# Tuning a minibinder against an Acidiphilium peptidase-domain protein

The target is a peptidase S24/S26A/S26B/S26C domain-containing protein from an unclassified Acidiphilium, possibly just one domain of it. Its binding site combines valine-rich strands, two aromatic side chains and several charged residues with neighbouring loops.

Target sequence: MEGPIDLSEILDLRRPSRYPVRVAGDALARRGILSGDILIADAATPPAPGKVAVVMLAGDVLVAQLAWRNGQWQLLSGRAGTEPVPVEGDDAEIWAIITGLVRTQV

Starting 75-residue binder: SKEELVEIFEKYAKEFVPDAEDFEVKYINENGVVLFEFERNGEVGYIIVSKNKDDGTILILDPPFGEKILEEAAR

Folding the sequences together gives this model.
């Protein structure tokens, strides 16, 4: 069986639920996500503990790792001493799960 | 200020749509979300730039997520 390496197949980009999210700045560097990275976000992937998600909270959009604690989703900070933030209320929503990363600036 | 934020965000947006022209702010909120309208190859496009005020994360979002932001902002 032969076939070329196909990034669209490897990253499953043909799914209509998958979208690029571009990152600028160094705020996510502790998670290994660098400025200029492109994250592949999937709106149809169910949330799970340990996954990185795109989340709306109180009018802010952020990217954070999910944890399930005390019967609710929480967003984990990459910084020591920072409390997890609950995903709750009418103005909170997990929009998508990050399923891949593309880095073109090496 | 909002003017300074828009200037910084336009720079980021232009990195990802470098052949786009006529950037115009269609929406901006107090949480650091800006929707730009632009023209590329005779067609209208949109791009959203968001900066989280707590951790400084900057995200550049294509229209499907941008529509969600606009819906939430209209509430």
């Amino acid at each position: 069986m032969e076939g070329p390496i196909d990034l669209s197949e490897i990253l499953d980009l043909r799914r209509p639920s998958r979208y690029p999210v571009r990152v600028a700045g160094d705020a996510l560097a502790r998670r290994g996500i660098l400025s200029g990275d492109i994250l592949i976000a999937d709106a149809a992937t169910p949330p799970a503990p340990g996954k990185v998600a795109v989340v709306m909270l109180a009018g802010d959009v952020l990217v954070a790792q999910l944890a399930w604690r005390n019967g609710q989703w929480q967003l984990l900070s990459g910084r020591a001493g920072t409390e997890p933030v609950p995903v709750e209320g009418d103005d909170a929503e997990i929009w998508a799960i990050i399923t891949g990363l593309v880095r073109t600036q090496v | 200020s909002k003017e300074e934020l828009v200037e910084i965000f336009e720079k980021y947006a232009k990195e990802f749509v470098p052949d786009a022209e006529d950037f115009e702010v269609k929406y901006i909120n107090e949480n650091g979300v800006v929707l730009f309208e632009f023209e590329r190859n005779g067609e209208v496009g949109y791009i959203i730039v968001s900066k989280n005020k707590d951790d400084g994360t900057i995200l550049i979002l294509d229209p499907p997520f941008g529509e969600k932001i606009l819906e939430e902002a209209a509430r």

Every binding verdict here comes from a computed assessment of predicted structures, with nothing measured. Each round alters the parent, the best design so far, and only an improvement replaces it. Residues belong to the binder unless marked as the target's.

## Round 1: D55E and F65V

Problem: Could D55E with F65V give the binder a tighter hold?

Solution: No, the predicted hold is looser. In the parent's loops, D55 grazes target A27 and R79, while F65 rests on target A96. The variant cannot be placed reliably. Losing the aromatic ring may cost packing, but neither substitution is tested alone.

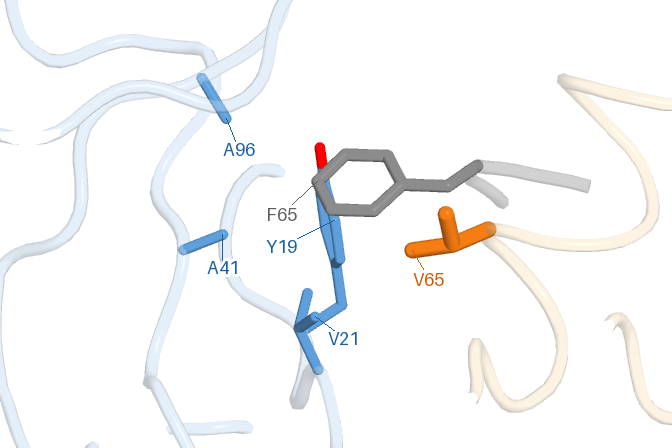
F65V near target Y19, V21, A41 and A96, with the old side chain gray, the new one orange and target residues blue. The close-ups each come from a single predicted structure, whose polar contacts are dashed; the discussion ignores those that don't recur across predictions.

## Round 2: L59M

Problem: What's the binding outcome of L59M?

Solution: A large predicted reduction. L59, on strand 4, nestles among target V21, V61, L62 and V63. With methionine, no convincing complex emerges. Both side chains are hydrophobic, so leucine's branched shape probably matters.

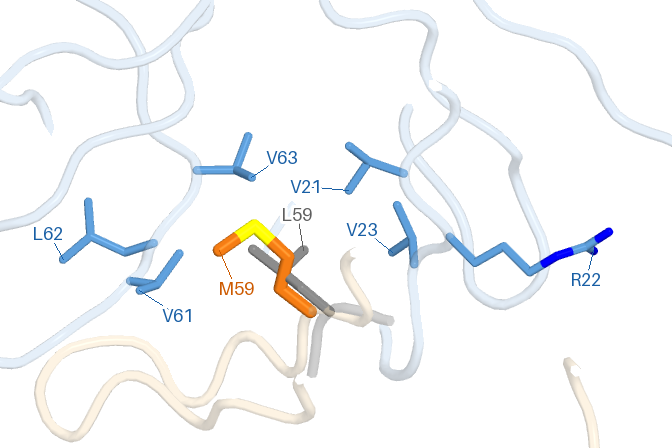
L59M beside target V21, R22, V23, V61, L62 and V63.

## Round 3: K68F

Problem: Does K68F improve or worsen binding?

Solution: It sharply worsens predicted binding. K68, on helix 2, forms a salt bridge with target E93 and leans on target W95. Phenylalanine cannot pair with that charge, a plausible cause, though the variant's position is uncertain.

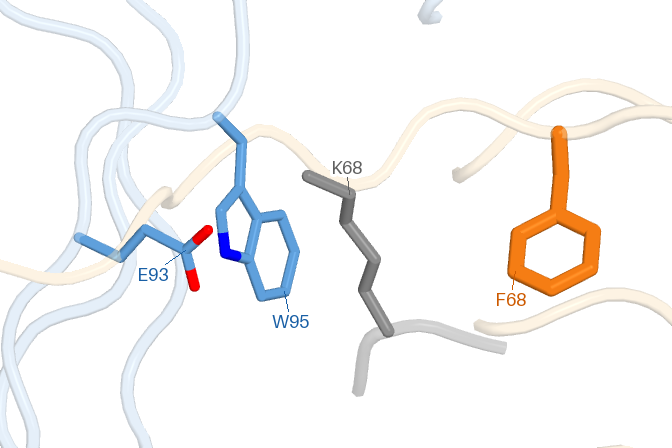
K68F overlaid on the parent's pose, with target E93 and W95.

## Round 4: N31A

Problem: Should we worry about what N31A does to binding?

Solution: Yes, binding is predicted to worsen. Loop residue N31 hydrogen-bonds to the backbone of target A58 and touches target G59 and D60. Alanine lacks the amide, which may release this tether; the variant has no dependable pose.

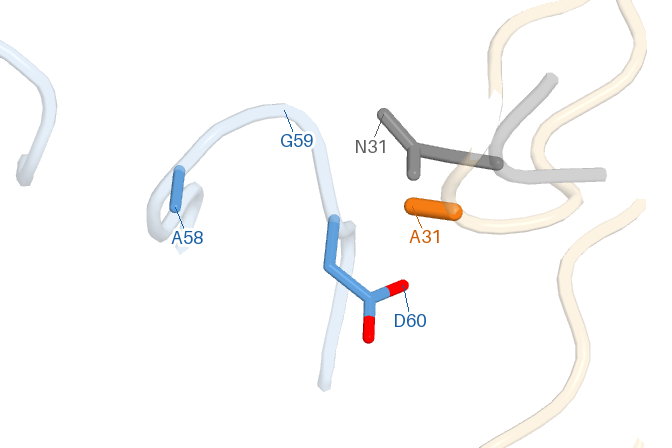
N31A with target A58, G59 and D60.

## Round 5: I60Y

Problem: Does I60Y give the target a stronger partner?

Solution: No, a far weaker one is predicted, with no clear docking position. I60, on strand 4, pairs backbone to backbone with target R22 and packs against it. Tyrosine could make the same bond, so its bulk is the likelier trouble.

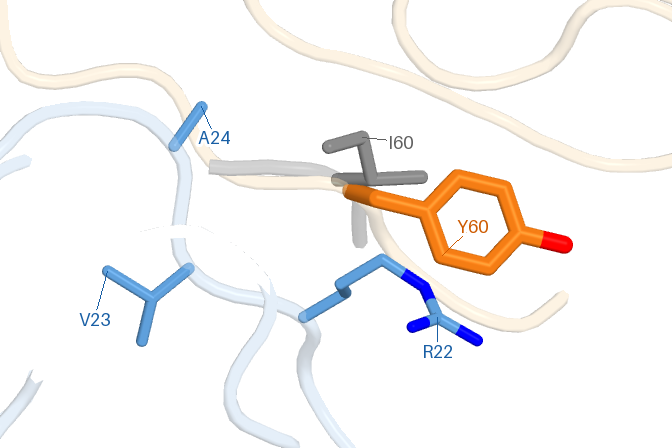
I60Y alongside target R22, V23 and A24.

## Round 6: E72Q

Problem: What does E72Q do to affinity?

Solution: It raises predicted affinity. On helix 2, E72 touches target M56 but sits near the negatively charged target E93. Neutral Q72 makes no consistent contact, suggesting relief of repulsion. Elsewhere, I48 meets target W95, and L61 and P63 meet target Y19, while some other packing fades. E72Q joins the parent.

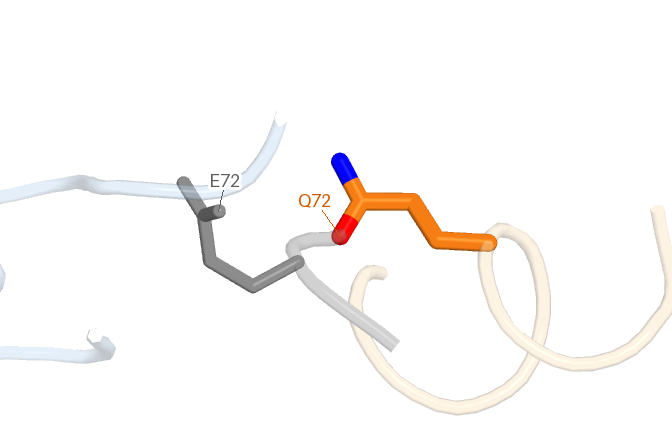
E72Q, with the earlier binder overlaid on the variant's pose and no target residue close enough to draw.

## Round 7: D62R and A73L

Problem: Could D62R with A73L tighten the hold?

Solution: Yes, the modelled hold is much tighter. Loop residue D62 only brushes target Y19 and P20, whereas R62 packs against that proline and bonds to it backbone to backbone. On helix 2, L73 reaches target W95 where alanine had no lasting contact, and Q72 now hydrogen-bonds to that tryptophan. Longer strand pairing and hydrophobic burial may both help, but the credit cannot be divided. Both substitutions carry forward.

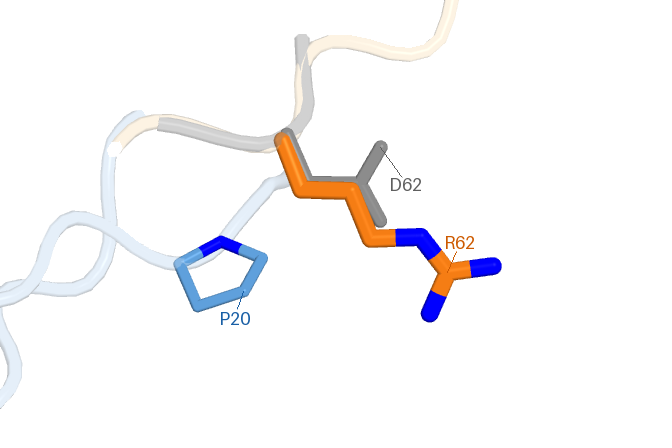
D62R next to target P20.

## Round 8: L59K and R62F

Problem: How does binding fare with L59K and R62F?

Solution: A steep reduction is predicted. The parent's L59 sits in the target's valine-rich patch and R62 pairs with target P20; the variant finds no reliable fit. Burying lysine's charge is the natural suspect, although R62F may contribute.

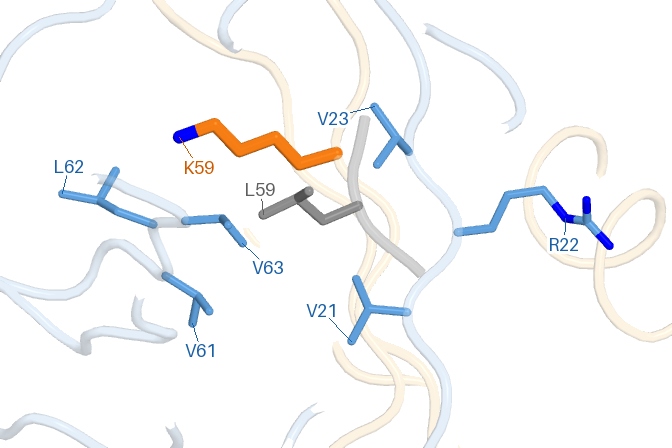
L59K with target V21, R22, V23, V61, L62 and V63.

## Round 9: R75I

Problem: Is binding improved or worsened by R75I?

Solution: Worsened, according to the prediction. Either terminal residue only skims target D91, while L59 loses target V23. Removing a positive charge near an acidic stretch of the target may explain the decline.

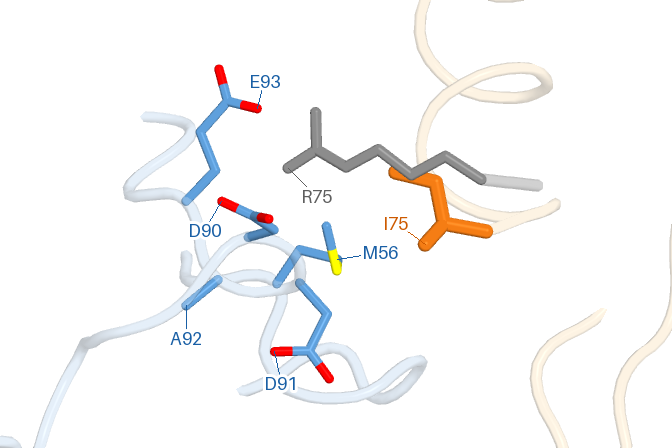
R75I near target M56, D90, D91, A92 and E93.

## Round 10: N29Q and R62V

Problem: Are N29Q and R62V cause for concern?

Solution: No, they seem to leave predicted binding alone. V62 retains arginine's backbone bond and packing with target P20. On strand 1, Q29 trades a hydrogen bond to the backbone of target G59 for one to target D60. S50 gains a bond while N31 loses its contacts, so the effects may cancel.

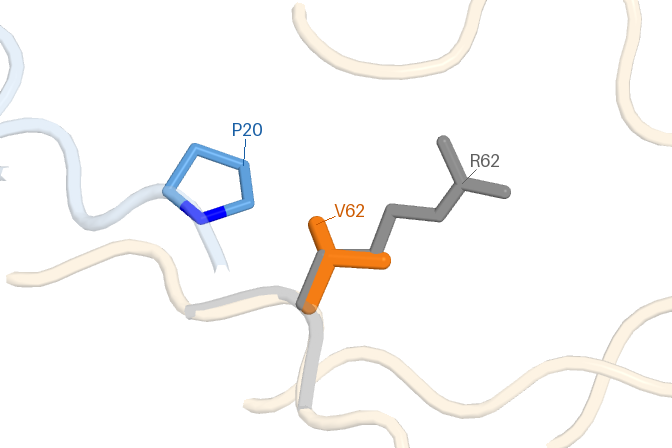
R62V beside target P20.

## Round 11: P64G

Problem: Does P64G make a stronger partner than the parent?

Solution: No, an equivalent one is predicted. Loop residue P64 rests against target Y19, and glycine gives up that contact, which apparently contributes little.

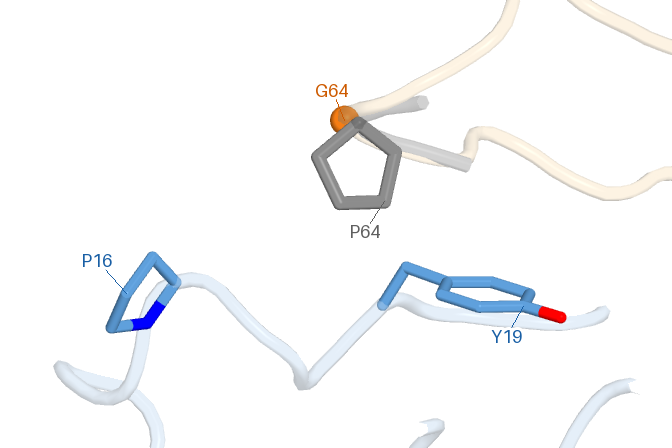
P64G with target P16 and Y19.

## Round 12: L61H

Problem: How does L61H affect affinity?

Solution: It lowers computed affinity. On strand 4, L61 touches target Y19, V21 and V61. Histidine keeps only the valines, and L59 loses some packing too. A polar ring probably suits this greasy surface poorly.

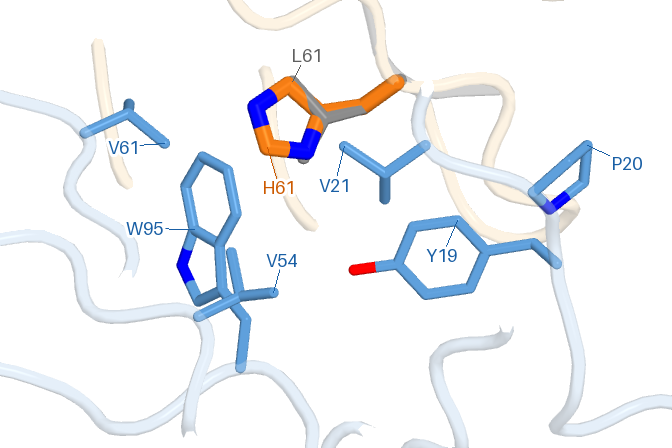
L61H among target Y19, P20, V21, V54, V61 and W95.

## Round 13: S50L and P63M

Problem: Could S50L with P63M strengthen the grip?

Solution: No, the predicted grip is far looser. Position 50, on strand 3, still touches target V61, and loop position 63 still touches target Y19. However, L59 loses target V61 and N31 loses its bond to target A58. Extra bulk at either position may shift the interface.

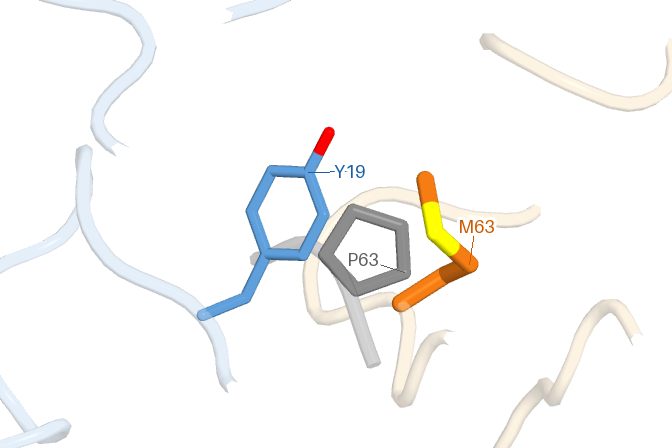
P63M against target Y19.

## Round 14: V33I

Problem: What happens to binding with V33I?

Solution: A predicted reduction. On strand 2, V33 meets target V61, but isoleucine meets target D60 instead. One extra carbon seems to exchange a hydrophobic match for a less suitable, charged neighbour.

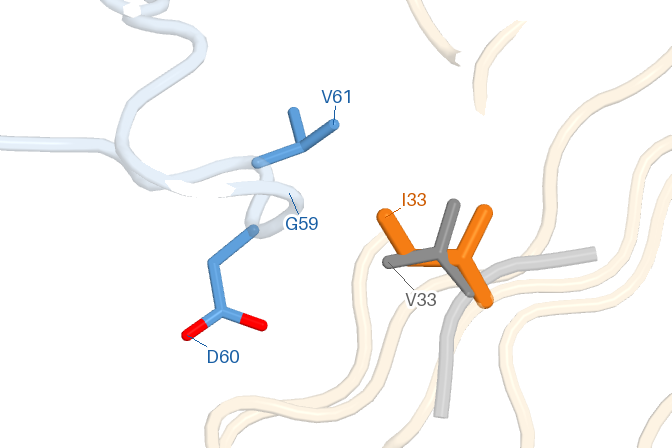
V33I near target G59, D60 and V61.

## Round 15: N29L and F65I

Problem: Do N29L and F65I help or hurt binding?

Solution: They hurt modelled binding. L29 cannot reproduce asparagine's hydrogen bond to the backbone of target G59, and I65 loses the ring's contacts with target Y19 and A43. Either loss could outweigh the salt bridge K68 gains with target E93.

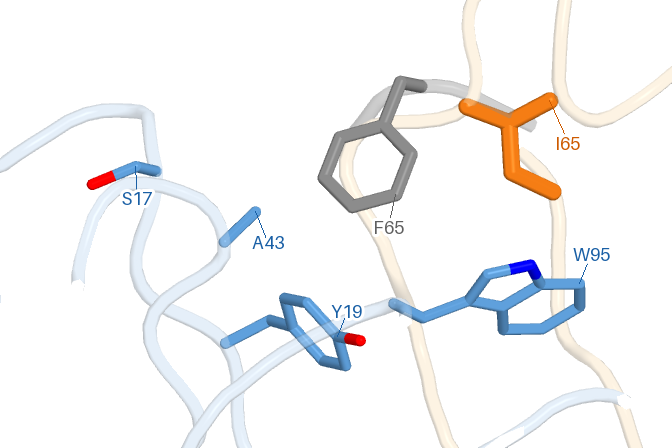
F65I with target S17, Y19, A43 and W95.

## Round 16: L61F

Problem: Should L61F worry us?

Solution: No, predicted binding stays about level. Phenylalanine keeps leucine's partners and adds target W95, but R62 loses its bond and packing with target P20, perhaps offsetting the gain.

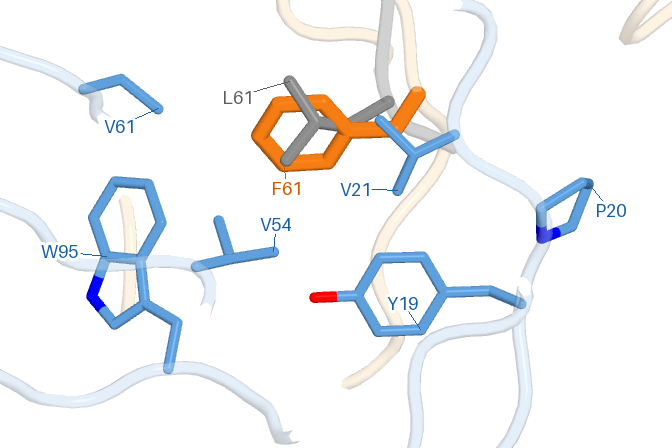
L61F among target Y19, P20, V21, V54, V61 and W95.

## Round 17: R62Y

Problem: Does R62Y offer the target a stronger partner?

Solution: Yes, a stronger one is predicted. Tyrosine keeps arginine's backbone bond and packing with target P20, while I48 loses target W95. These contacts do not explain the gain. R62Y is kept.

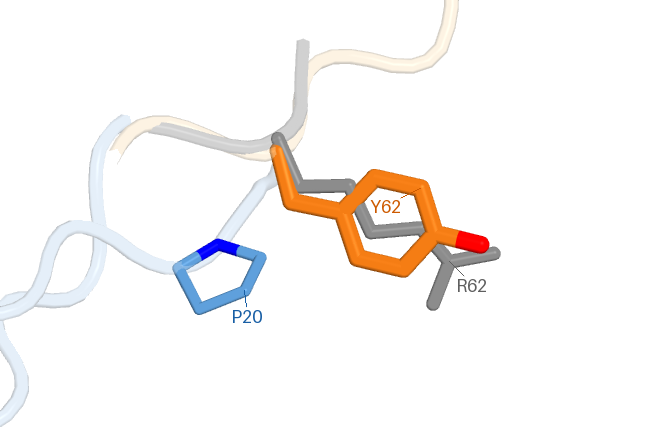
R62Y next to target P20.

## The design with R62Y, E72Q and A73L

The best design is: SKEELVEIFEKYAKEFVPDAEDFEVKYINENGVVLFEFERNGEVGYIIVSKNKDDGTILILYPPFGEKILEQLAR

Relative to the start, it carries D62Y, E72Q and A73L, and its predicted binding is far better, with a confidently modelled interface.

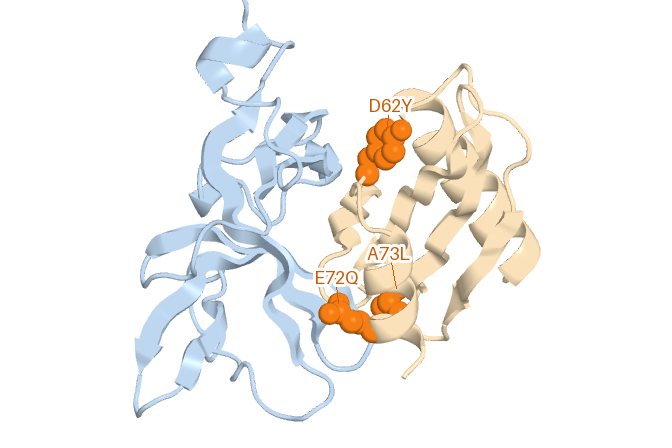
The final complex, with the target pale blue, the binder pale orange and side chains that differ from the start as orange spheres.

## What this target wants

The predictions favor backbone pairing from I58, I60 and Y62 to target A24, R22 and P20, backed by closely fitted hydrophobic side chains: valine at 33, leucine at 59, and leucine or phenylalanine at 61. Tyrosine outperforms arginine at 62.

Around that core, the favored design sets F65 against target Y19, and I69 and L73 against target W95. Asparagines at 29 and 31 bond to a target loop. Near target E93, the predictions prefer a neutral residue at 72 and positive ones at 68 and 75.

They argue against methionine at 59, tyrosine at 60, isoleucine at 33, polar groups in the hydrophobic patch, and negative charge facing target E93.